Engineer: The target is the RCK N-terminal domain-containing protein from Desulfobulbaceae bacterium A2, and the binder is a 78-residue minibinder.

Target sequence: MEYSPMHLVFYAAADGEAARGYAKRLQTLPCCGAMIVLPGGCRLNTPRCLELRSGDIIILFAADRAELEGLLASSEIFEGFRVVCVLPDLAPETLHLAGSFNPRFITTVESSLTDLSAVLHKMQLSGRSPPCMSGTSTGEPTCR

Starting design: NKEEKIKKLIEIIKIMKTSEMTKEELIEFVRKEGKLFFDKEHFEIFDILAERVGYSELKKMYIAYFIVKLGRLIKEAQ

How does this design sit on the target?

Analyst: Every structure and binding effect here is computed, and none is measured. The binder uses helices 3 and 4. Its Glu41 and nearby loop residue Asp39 pair with target Arg104, while its Ile45 and Leu49 cover target Val119, Met123 and Phe105. On helix 4, Ala64, Ile67 and Val68 gather around target Leu95. This design is our initial template, meaning the best so far, on which each mutant is built.

Engineer: How would you describe the impact of Arg72Ile on binding?

Analyst: Negative, by prediction. On helix 4, Arg72 forms a salt bridge with target Glu79 and a hydrogen bond to the backbone of target Ser100. Isoleucine still rests against target Gly99 and Asn102 but can make neither polar link. Binder Lys69 also loses its hydrogen bond to Asn102.

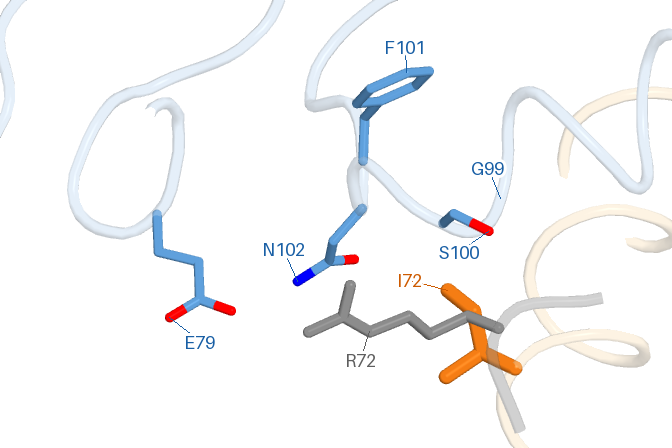
Arg72Ile near target Glu79, Gly99, Ser100 and Asn102, with the old side chain gray, the new one orange and target residues blue. Only one of the repeated predictions is pictured each time, with dashes for its possible hydrogen bonds; the description keeps to bonds found in a majority of the models.

Engineer: Classify the effect of Val68Gln on binding as increased, decreased or unchanged.

Analyst: Greatly decreased, in the prediction. Val68 nestles against target Leu95, Ala98 and Pro103. The mutant cannot be placed reliably, so its contacts are unknown, but a longer, polar side chain probably suits this nonpolar patch poorly.

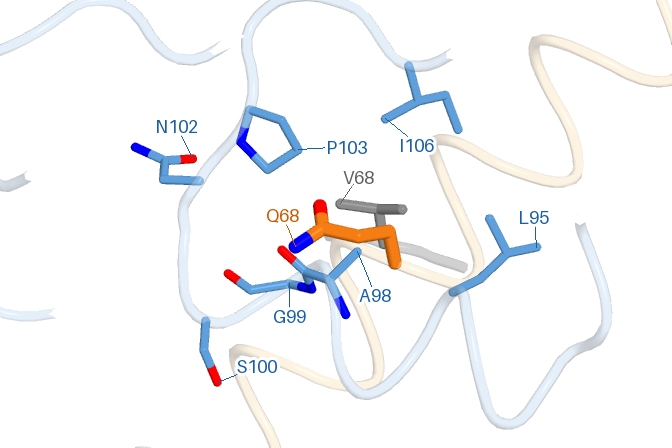
Val68Gln laid onto the template's pose, beside target Leu95, Ala98 and Pro103.

Engineer: Where does Arg72Glu stand relative to the template?

Analyst: Behind it in predicted binding. Glutamate gives up the links to target Glu79 and Ser100 and only grazes Gly99 and Asn102. Hydrogen bonds also disappear between binder His42 and the target's Arg104 backbone, and between binder Lys69 and target Asn102.

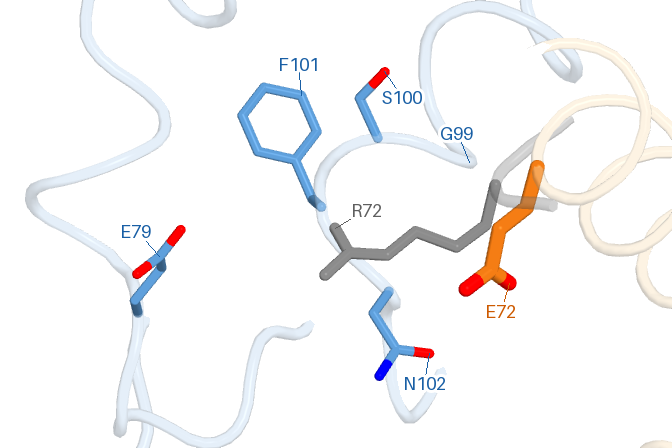
Arg72Glu with target Glu79, Gly99, Ser100 and Asn102.

Engineer: Does the Ala64Leu mutant outperform the template?

Analyst: No, it is predicted to underperform by a wide margin. The small alanine touches target Leu95, whereas the leucine mutant has no dependable pose. Leucine's shape may be hard to accommodate here, though there are no new contacts to confirm that.

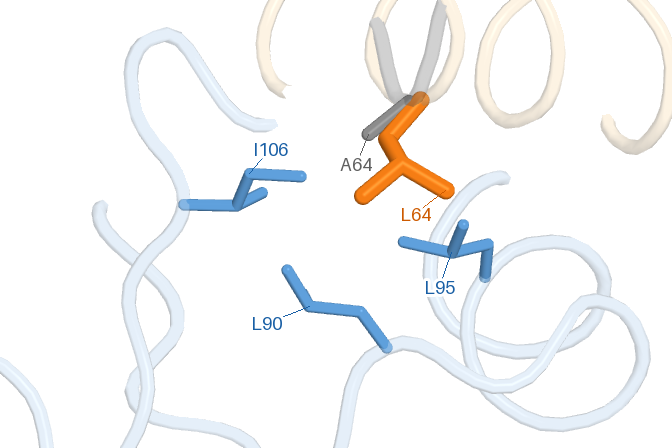
Ala64Leu laid onto the template's pose, near target Leu90, Leu95 and Ile106.

Engineer: Does Ala64Thr favor binding or disfavor it?

Analyst: It strongly disfavors it, as modelled. Threonine still meets target Leu95, but binder Ile67 loses Leu95, binder Val68 loses target Pro103, and binder Arg72 parts from target Glu79. A hydroxyl in these nonpolar surroundings may unsettle the seating of helix 4.

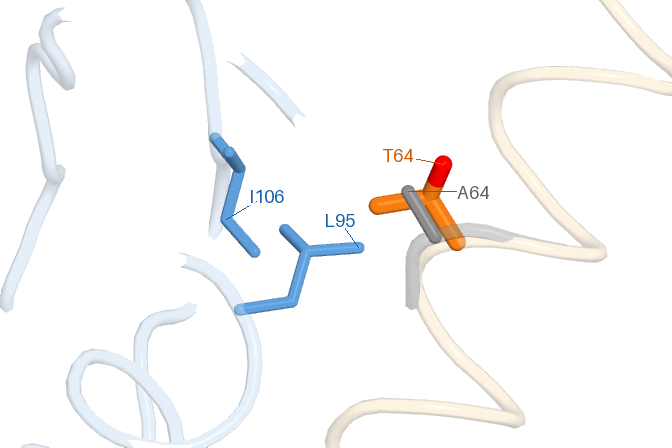
Ala64Thr beside target Leu95 and Ile106.

Engineer: What impact does Glu44His have?

Analyst: A negative one, the prediction suggests. On helix 3, Glu44 lies against target Lys122 and hydrogen-bonds to Ser126. Histidine instead meets target Phe105, with the binder in a different pose, so the result reflects more than a local swap.

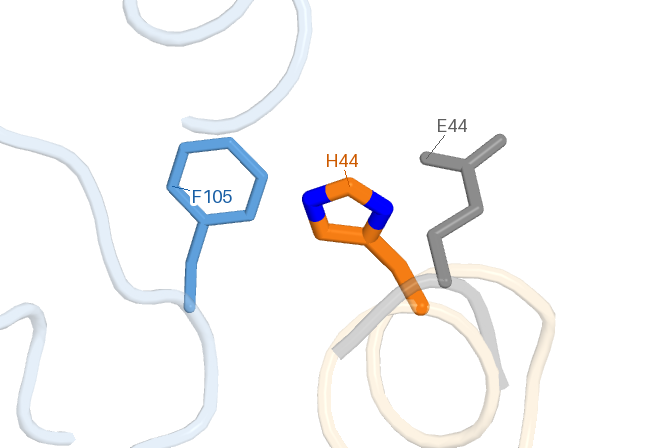
Glu44His beside target Phe105, with the old binder laid onto the new pose.

Engineer: Is binding increased, decreased or unchanged with Arg72Pro?

Analyst: Essentially unchanged, as computed, so the template stays. Proline touches only target Gly99, which suggests that arginine's salt bridge is dispensable. Unlike isoleucine and glutamate here, it preserves the hydrogen bond from binder Lys69 to target Asn102. That may matter, though the contacts don't fully explain why a residue that usually disrupts helices is tolerated.

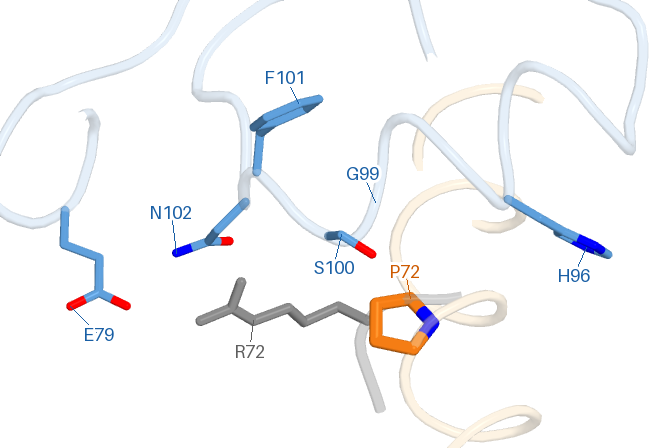
Arg72Pro with target Glu79, Gly99, Ser100 and Asn102.

Engineer: Where does the Glu41Arg mutant stand against the template?

Analyst: Far behind in predicted binding. Glu41 forms salt bridges with target Arg82 and Arg104. Arginine loses them and brings its own positive charge close to Arg104, making repulsion a likely cause. The bridge from binder Arg72 to target Glu79 goes too.

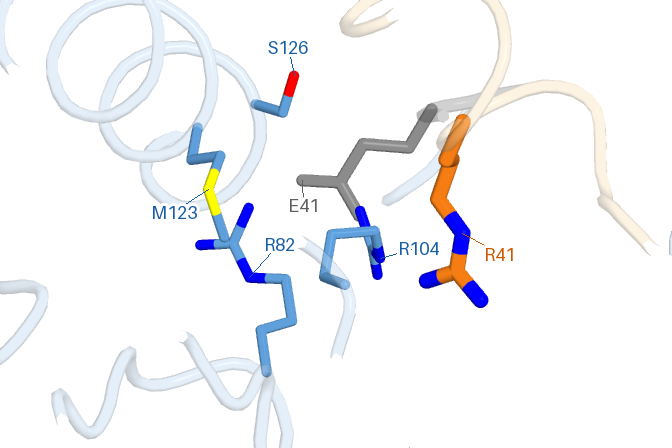
Glu41Arg near target Arg82, Arg104, Met123 and Ser126.

Engineer: Does Glu44Arg outperform the template at binding?

Analyst: No, it is expected to underperform badly. Arginine stays against target Lys122 but drops the hydrogen bond to Ser126, and binder Arg72 loses target Glu79. Taken with the histidine mutant, this suggests that an acidic side chain suits the spot beside that lysine.

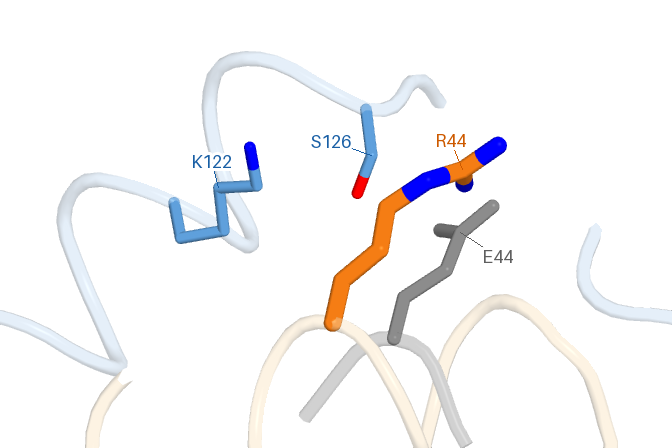
Glu44Arg beside target Lys122 and Ser126.

Engineer: Is Lys75Glu favorable or unfavorable for binding?

Analyst: Unfavorable, by prediction. Near the end of helix 4, Lys75 leans on target Ser100. Glutamate makes a hydrogen bond to that serine, but binder Arg72 loses its bridge to target Glu79. A new hydrogen bond need not improve the whole interface.

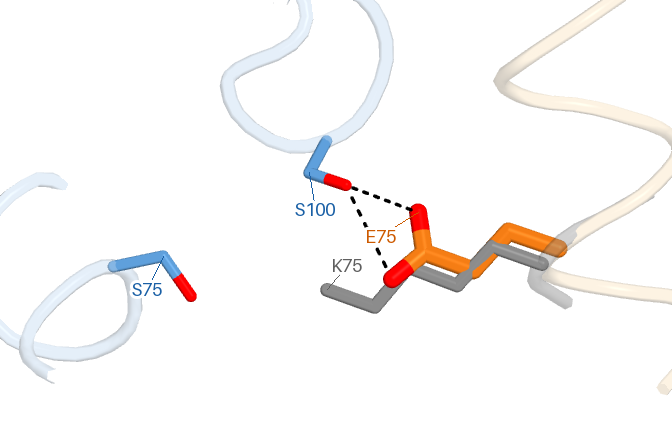
The binder's Lys75Glu edit with the target's Ser75 and Ser100.

Engineer: How would you describe the impact of Ile45Glu?

Analyst: Negligible, as predicted, and the edit is not kept. Ile45 touches target Val119 and Met123. Glutamate keeps Val119, leaves Met123 and forms a salt bridge with target Arg104, while binder Glu41 loses its bridge to target Arg82. The gains and losses may roughly cancel.

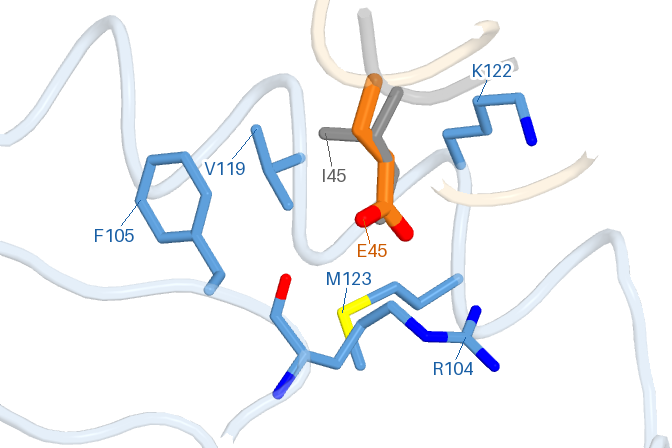
Ile45Glu among target Arg104, Val119 and Met123.

Engineer: Classify the effect of Ala64Val on binding.

Analyst: Decreased, in the model. Valine keeps target Leu95 and adds Ile106, but farther along the helix, binder Arg72 and Lys75 stop resting on target Gly99 and Ser100, respectively. The added contact perhaps fails to repay that adjustment.

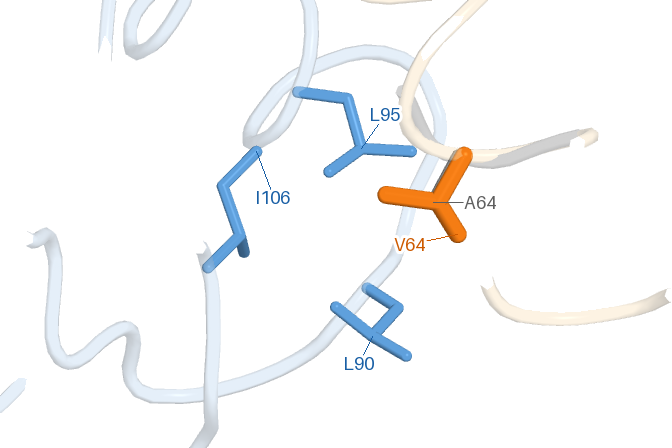
Ala64Val near target Leu90, Leu95 and Ile106.

Engineer: Where does Ala64Ile stand relative to the template?

Analyst: Far ahead in predicted binding, and it becomes the template. Where alanine meets only target Leu95, isoleucine spans Leu90, Leu95 and Ile106. Elsewhere, binder His42 moves its hydrogen bond from the backbone of target Arg104 to that of Pro103, and binder Tyr65 loses its bond to the Ile106 backbone.

The likely explanation is shape as well as hydrophobicity. Valine branches close to the backbone like isoleucine but falls short of Leu90, threonine is both short and polar, and leucine carries the same bulk with its branch farther out.

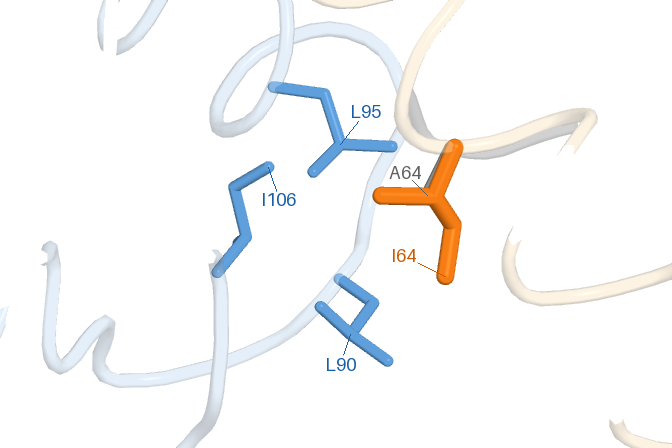
Ala64Ile near target Leu90, Leu95 and Ile106.

Engineer: Does Ile45Thr outperform this template, which now carries Ile64?

Analyst: No, it is predicted to underperform severely. Ile45 now lies against target Arg104, Val119 and Met123, and the mutant yields no trustworthy placement. Since glutamate is tolerated on the earlier template, polarity alone is an unlikely cause. Threonine may give up nonpolar contact without offering a salt bridge in return.

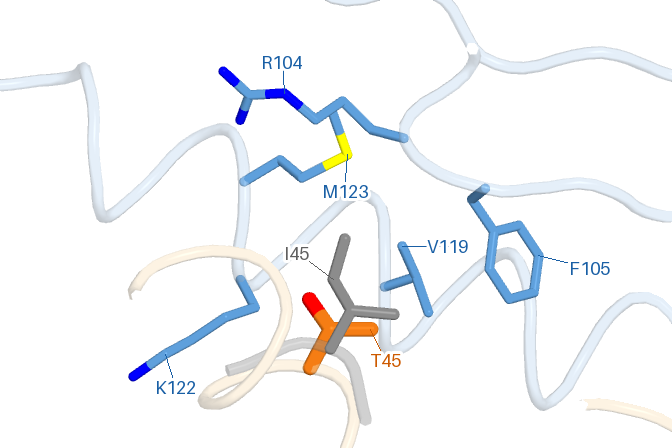
Ile45Thr with target Arg104, Phe105, Val119 and Met123.

Engineer: Does Lys60Arg favor binding or disfavor it?

Analyst: It strongly disfavors it, by prediction. At this helix 4 position, both side chains merely brush target Leu90. Binder Arg72 loses its bridge to target Glu79, but the Arg72Pro mutant manages without that, so the contacts leave the size of the drop unexplained.

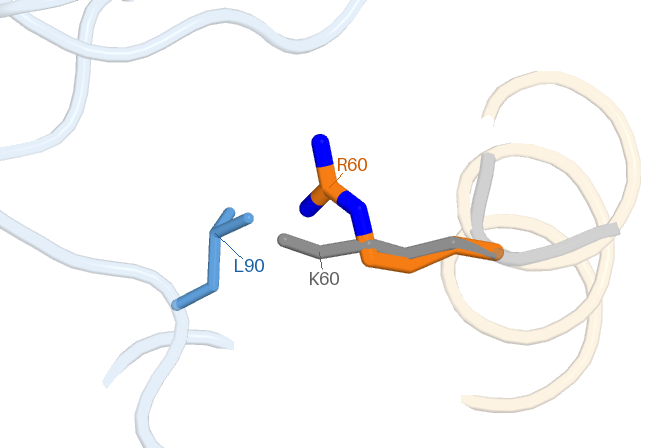
Lys60Arg beside target Leu90.

Engineer: What is the impact of His42Thr?

Analyst: Negligible, as modelled, so histidine stays. On helix 3, His42 hydrogen-bonds to the backbone of target Pro103 and rests on Arg104. Threonine only skims Arg104, which suggests that those contacts contribute little.

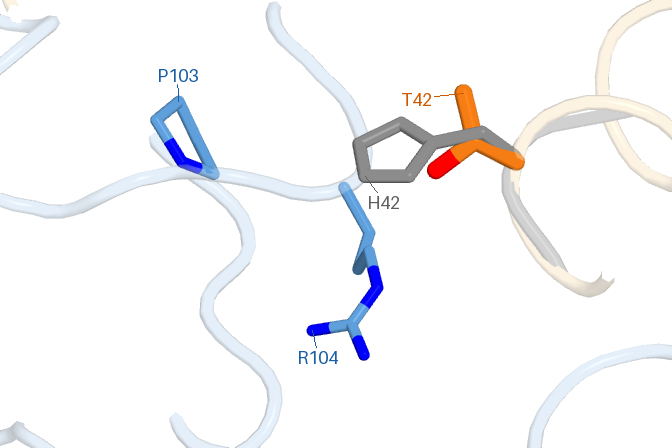
His42Thr beside target Pro103 and Arg104.

Engineer: Is binding increased, decreased or unchanged with Glu41Asp?

Analyst: Increased, in the prediction, and the edit joins the template. Glu41 forms salt bridges with target Arg82 and Arg104, touches Met123 and hydrogen-bonds to Ser126. The shorter aspartate just lies against the arginines, while binder Ile45 gains contact with target Phe105. The contacts don't readily explain the gain. Aspartate may let helix 3 settle better while keeping a negative charge near the arginines.

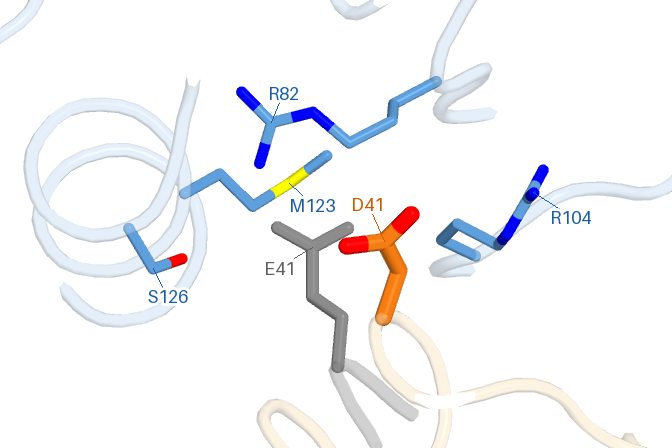
Glu41Asp near target Arg82, Arg104, Met123 and Ser126.

Engineer: Which design is best overall?

Analyst: The one carrying Ala64Ile and Glu41Asp. It is predicted to bind far better than the starting design, and its interface is modelled with confidence.

Final design: NKEEKIKKLIEIIKIMKTSEMTKEELIEFVRKEGKLFFDKDHFEIFDILAERVGYSELKKMYIIYFIVKLGRLIKEAQ

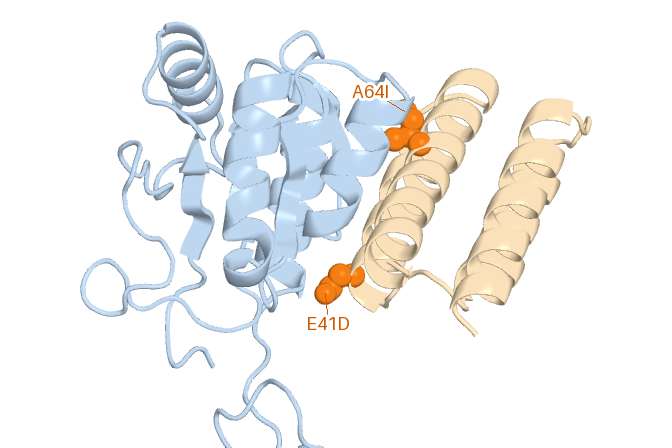
The whole final complex, with the target pale blue, the binder pale orange and the side chains from Glu41Asp and Ala64Ile as orange spheres.

Engineer: What does this target want from a binder?

Analyst: On helix 4, the predictions favor closely fitted nonpolar side chains: isoleucine at 64 against target Leu90, Leu95 and Ile106, and valine at 68 against target Leu95, Pro103 and Ile106. On helix 3, they favor acidic residues facing the target's basic ones, with aspartate at 41 by Arg82 and Arg104, and glutamate at 44 near Lys122 and Ser126. Binder position 45 seems to need enough reach to meet target Val119 and its neighbors, which isoleucine provides, as does glutamate in the starting design. Binder Asp39, Leu49, Arg52, Tyr65 and Lys69 also line the interface, but no edit tests them.

The predictions argue against arginine at binder positions 41, 44 or 60, histidine at 44, threonine at 45, glutamine at 68 and glutamate at 75. Position 42 tolerates threonine, and 72 tolerates proline but not isoleucine or glutamate. At 64, leucine, valine and threonine all fare worse than alanine, so the predictions favor isoleucine's particular shape over simply adding bulk.